# Tuning a nanobody against a bacterial DUF503 protein

Target, a bacterial DUF503 domain-containing protein or one domain of it: MTIGLLEVKIKIDNSHSLKEKRMILRSLKERLRNKFNIAISEVGEQDKWQISQLCLVSVNTDKRFLNSLLCKIMEFIQNFPQIEVIDYHTEFI

Starting nanobody (VHH): QVQLQESGGGLVQAGGSLRLSCAASAALEQFLVMGWYRQAPGKERAAAAAAFFFGGTVAADSVKGRFTISRDNAKNTVYLQMNSLKPEDTAVYYCAARGLGFSSGYYWGQGTQVTVSS

The site lay across the target's β-strands, where a largely hydrophobic patch (M1, I3, L5, C55, V57, V59, I93) bordered the acidic E7, D87 and E91. The nanobody covered the patch mainly with CDR1 and CDR2, while CDR3 reached the acidic side. Both chains are numbered sequentially, not by an antibody scheme.

All structures and binding outcomes here were computed, not measured. Each mutant was built from and compared with the incumbent, the best design up to that point.

## 1. F52Y/F54L/F102V

Three binder phenylalanines changed together. In CDR2, F52 had touched target I3 and V57, and F54 target S41 and V57. In CDR3, F102 had spanned target E7, V8, Q53, D87 and Y88.

The combination was computed to be strongly unfavorable, and no reliable binding mode emerged. Adding a hydroxyl beside hydrophobic residues and shrinking two large side chains could each have hurt, but their effects could not be separated.

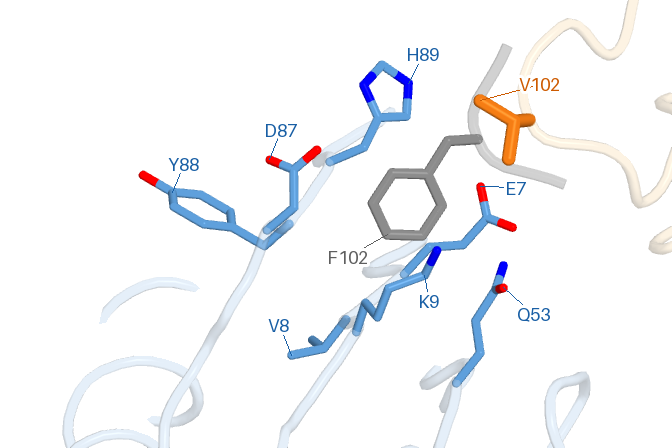
F102V overlaid on the earlier pose near target E7, Q53 and Y88, with the old side chain gray, the new one orange and target residues blue. In every panel, a dashed line is a polar contact in that particular model; some don't hold up in repeat predictions, and the text doesn't count them.

## 2. V33F/R98K/F102V

In CDR1, V33 had rested against target I93, while R98 in CDR3 had formed salt bridges with target E7 and E91. F102 was again shortened to valine.

This mutant was expected to reduce affinity sharply and could not be placed with confidence. Sharing F102V with mutant 1 made that change a suspect, though crowding by F33 was also plausible.

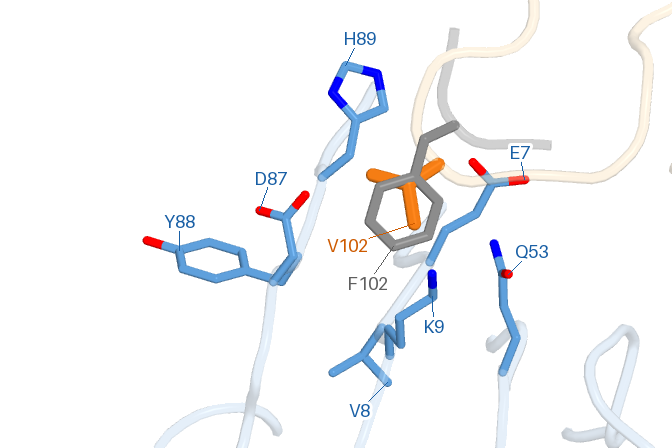
F102V near target E7, V8, Q53, D87 and Y88.

## 3. L32V

The CDR1 residue L32 had lain against target L5, E7 and C55. Shortening it was expected to leave affinity about the same, so the incumbent stayed. V32 no longer reached target E7 but kept L5 and C55, suggesting that the hydrophobic contacts were the ones that mattered.

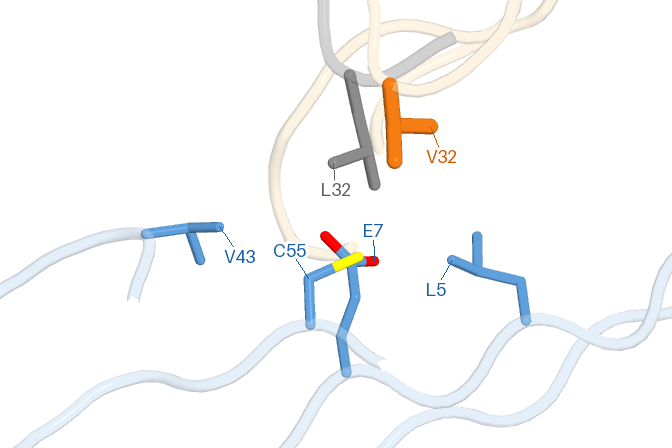
L32V among target L5, E7, V43 and C55.

## 4. L32D

The same leucine, beside target L5, E7 and C55, became aspartate. This was computed to be highly unfavorable, leaving no credible pose. A carboxylate there would probably lose its water against hydrophobic neighbors and be repelled by target E7. Position 32 appeared more sensitive to chemistry than to length.

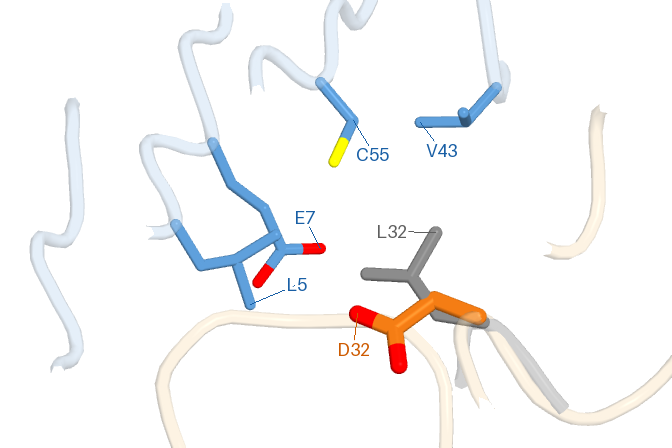
L32D overlaid on the earlier pose near target L5, E7 and C55.

## 5. V33I/F102I/Y106S

V33 had touched target I93, and F102 the stretch around target E7 and Y88. Y106 in CDR3 had hydrogen-bonded to target E91 and leaned on both E91 and I93.

Together the changes were computed to be neutral and were not kept. I33 met target I3, I102 touched target E7 and D87, and S106 only grazed target E91. Framework Y37 picked up target I93, while F52 lost target I3. Gains and losses may have cancelled, but position 102 evidently did not require a ring.

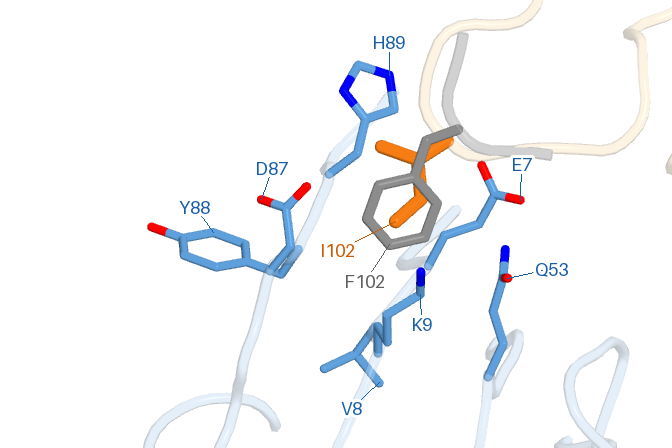
F102I near target E7, D87 and Y88.

## 6. V33A/A59H/F102S

Binder V33, next to target I93, and the widely contacting F102 both became smaller. A59 in CDR2, which had just brushed target M1, became histidine.

A large reduction in affinity was expected, and the model found no dependable pose. Lost hydrophobic bulk was a plausible cause, although the histidine could also have interfered.

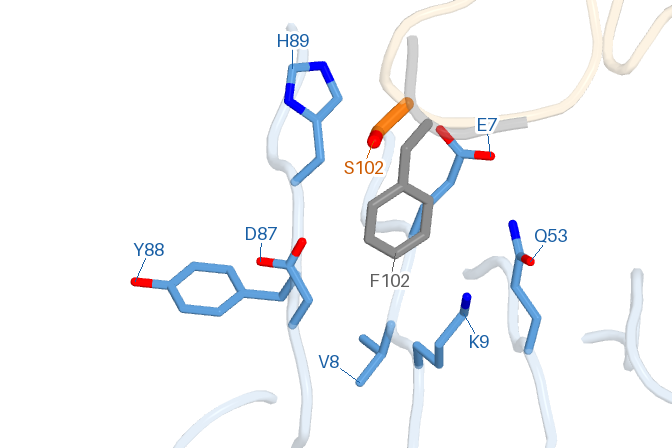
F102S overlaid on the earlier pose near target E7, Q53 and Y88.

## 7. G56Y/R98K/F102I

G56 in CDR2 had made no lasting contact. R98 had paired with target E7 and E91, and F102 had lain across target E7, V8, Q53, D87 and Y88.

The trio was expected to enhance affinity greatly and became the incumbent. Y56 covered target A39 and V57, K98 touched target L5 and kept the E7 salt bridge, and I102 met target D87 and H89. Y37 gained target I93, F54 traded target V57 for V43 and C55, and F52 lost target I3.

Filling unused surface with tyrosine was an attractive explanation, but no change could take sole credit. R98K had also appeared in mutant 2, so it did not guarantee a gain.

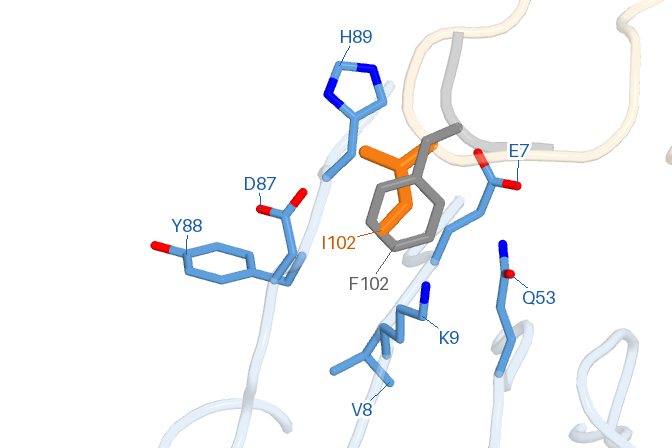
F102I near target E7, D87 and H89.

## 8. Y106S

Binder Y106 had contacted target E91 and I93, with a hydrogen bond to E91. Replacing it alone was computed to be favorable, and the serine was carried forward.

S106 hardly reached target E91, but K98 now lay against that glutamate. Removing the ring may have made room for the lysine. A modelled hydrogen bond was thus no proof that a side chain was helping.

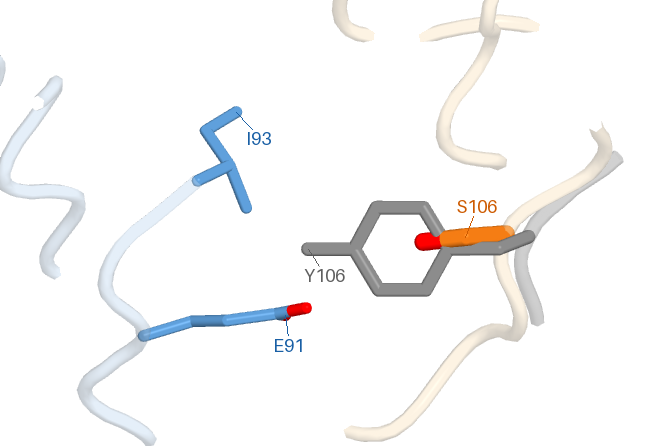
Y106S beside target E91 and I93.

## 9. I102L

In the incumbent, I102 had touched target E7, D87, Y88 and H89. Its isomer leucine was expected to make little difference to affinity and was not adopted. L102 retained all but target Y88, while K98 lost its salt bridge to target E7. Similar size and hydrophobicity probably mattered more than branching.

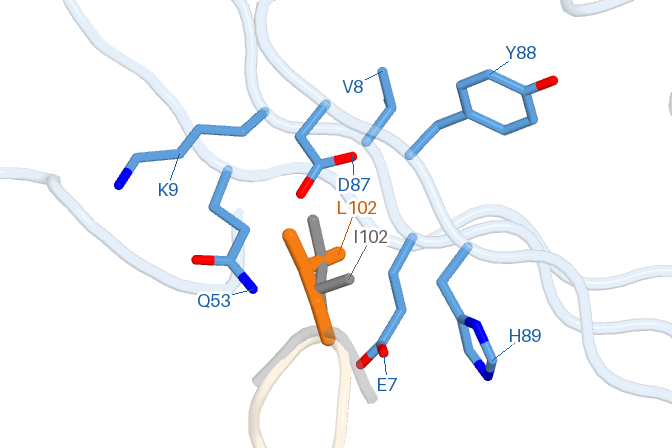
I102L near target E7, D87, Y88 and H89.

## 10. Y56V

Binder Y56 had covered target A39 and V57. Valine was expected to reduce affinity, so the tyrosine stayed. V56 reached only target A39, and a new contact between framework A47 and target I3 did not compensate. The ring's reach to target V57 seemed valuable, supporting a role for Y56 in mutant 7.

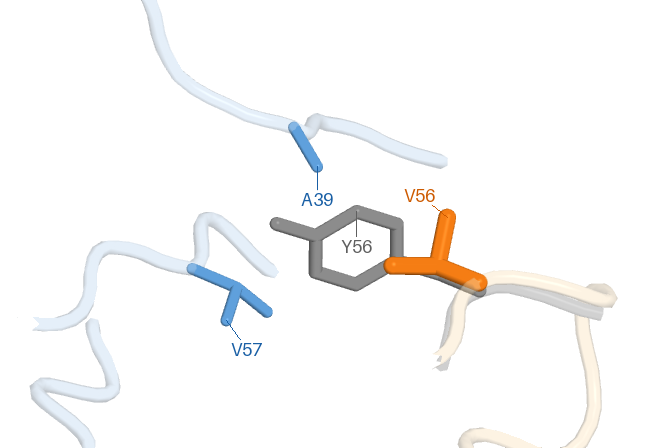
Y56V beside target A39 and V57.

## 11. F52L

By this stage F52 had settled against target L5 and V57. Leucine was computed to be very unfavorable, with no trustworthy pose. Hydrophobicity alone was apparently insufficient, and the patch may have needed the broad, flat face of phenylalanine.

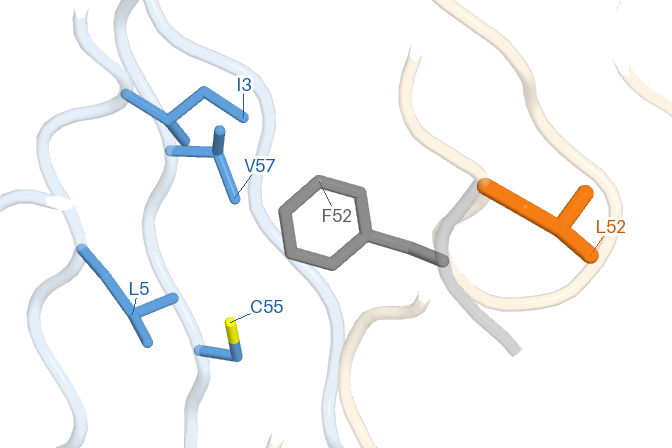
F52L overlaid on the earlier pose near target I3, L5, C55 and V57.

## 12. S103G

S103 in CDR3 had only skimmed target H89. Removing its side chain was expected to enhance affinity, and this mutant became the incumbent. G103 lightly touched target E7 and H89, and neighboring I102 gained target Q53. Glycine's backbone freedom may have let the loop sit more closely.

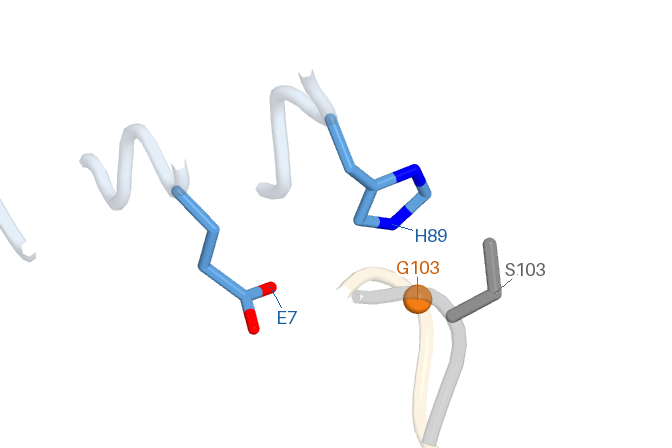
S103G beside target E7 and H89.

## 13. L28T

L28 in CDR1 had made no persistent contact with the target. Threonine was computed to be neutral and was not kept. It too stayed clear of the target, which likely explained the indifference, although A47 lost its contact with target M1.

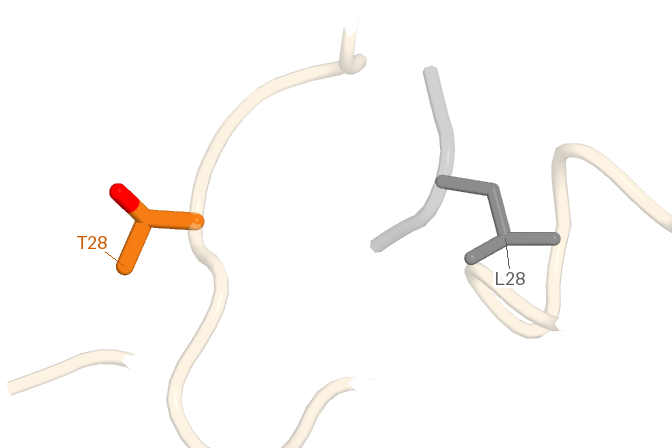
L28T with the old binder overlaid on the new pose and no target residue close enough to draw.

## 14. F52N

Binder F52, then lying on target L5, C55 and V57, became asparagine. Affinity was expected to fall steeply, and no convincing pose remained. A small polar amide was probably a poor cover for this hydrophobic surface. With mutant 11, this marked F52 as a likely anchor.

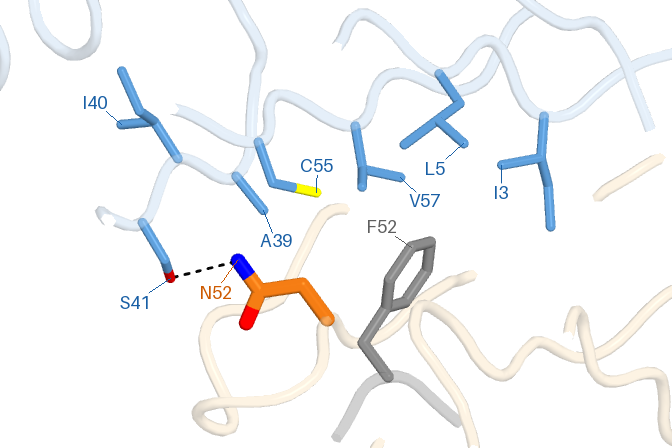
F52N near target L5, C55 and V57.

## 15. F53I

F53 in CDR2 had rested on target V43. Isoleucine was computed to be favorable and joined the incumbent. I53 made no steady contact itself, but binder L32 took over target V43. The smaller residue may have let CDR1 settle in, though the contacts explained the gain only partly.

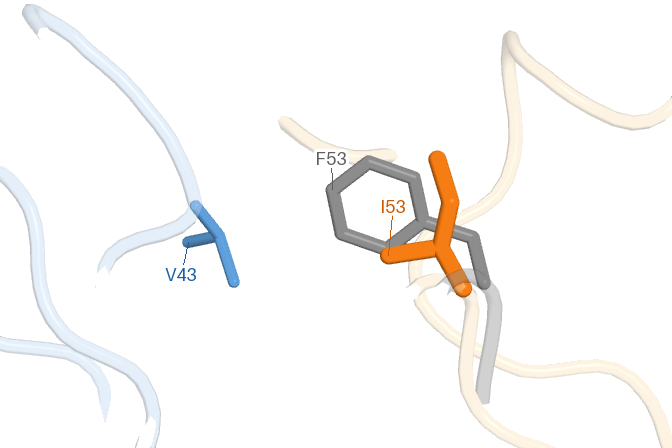
F53I beside target V43.

## 16. L28G/V58P/G101T

L28 had been out of contact, V58 in CDR2 had touched target M1, I3 and V59, and G101 in CDR3 had grazed target E7 and Q53.

No appreciable shift in affinity was expected, and the incumbent stood. G28 remained away from the target, and T101 brushed only target E7. P58 held target M1 and V59, while F52 picked up target I3, perhaps offsetting its loss by the proline.

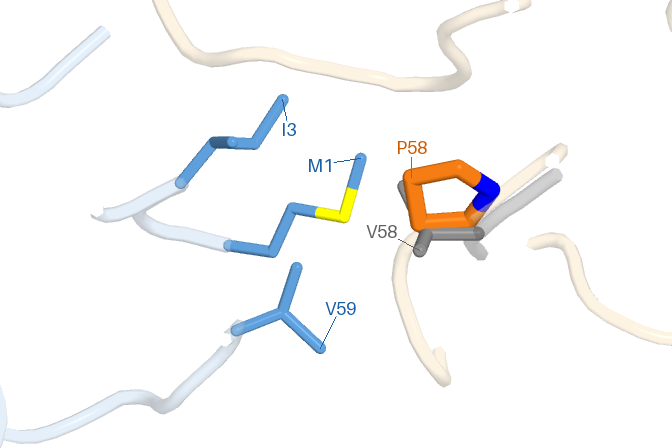
V58P beside target M1, I3 and V59.

## 17. A50I

A50 in CDR2 had made only a glancing contact with target I3. Enlarging it was computed to be neutral, and the alanine stayed. I50 pressed against target I3, but A47 lost target M1, so one hydrophobic contact may simply have replaced another.

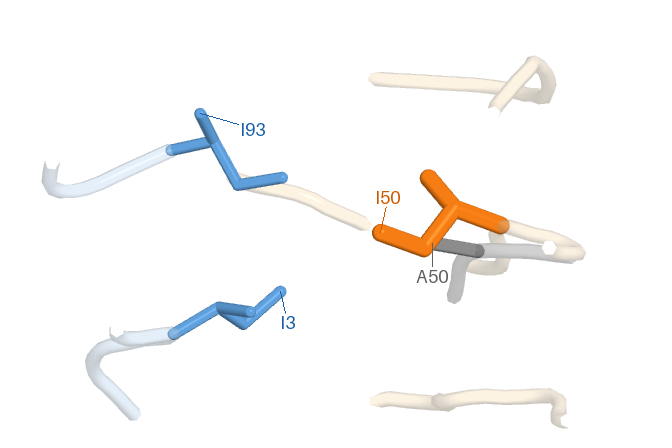
A50I near target I3 and I93.

## The final design

The best design was mutant 15, carrying F53I/G56Y/R98K/F102I/S103G/Y106S. It had a confidently modelled interface and was expected to enhance affinity greatly over the start.

Final sequence: QVQLQESGGGLVQAGGSLRLSCAASAALEQFLVMGWYRQAPGKERAAAAAAFIFGYTVAADSVKGRFTISRDNAKNTVYLQMNSLKPEDTAVYYCAAKGLGIGSGSYWGQGTQVTVSS

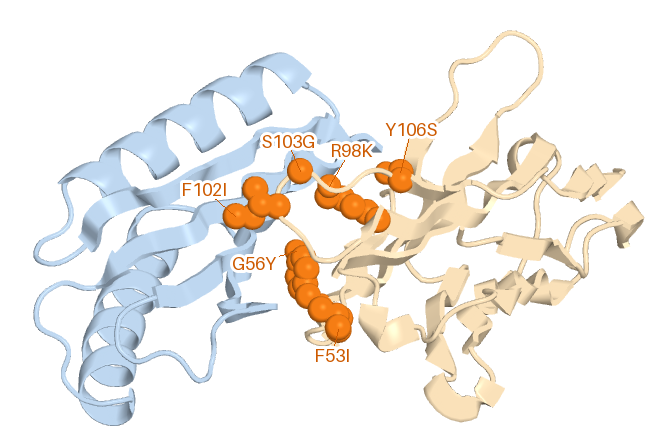
The final complex, with the target pale blue, the binder pale orange and side chains that differ from the start as orange spheres.

## What this target wants from a binder

The predictions favored broad hydrophobic cover of the strands. Binder F52 lay on target V57, F54 on target S41, V43 and C55, and Y56 on target A39 and V57. Single changes supported large aromatic side chains at 52 and 56, while 54 was never tested alone. Position 32, over target L5 and C55, accepted leucine or valine. Binder V58, A47 and A60 gathered around target M1, and Y37 covered target I93.

On the acidic side, the favored design paired K98 with target E7 and E91, and its L100 and G103 made backbone hydrogen bonds to target Q53 and E7, respectively. Position 102 suited isoleucine or leucine. Smaller residues were preferred at 53 (isoleucine), 103 (glycine) and 106 (serine), apparently because they let neighbors fit better.

The predictions argued against aspartate at 32, leucine or asparagine at 52, and valine at 56. Valine and serine at 102 also deserved caution, though they appeared only alongside other changes.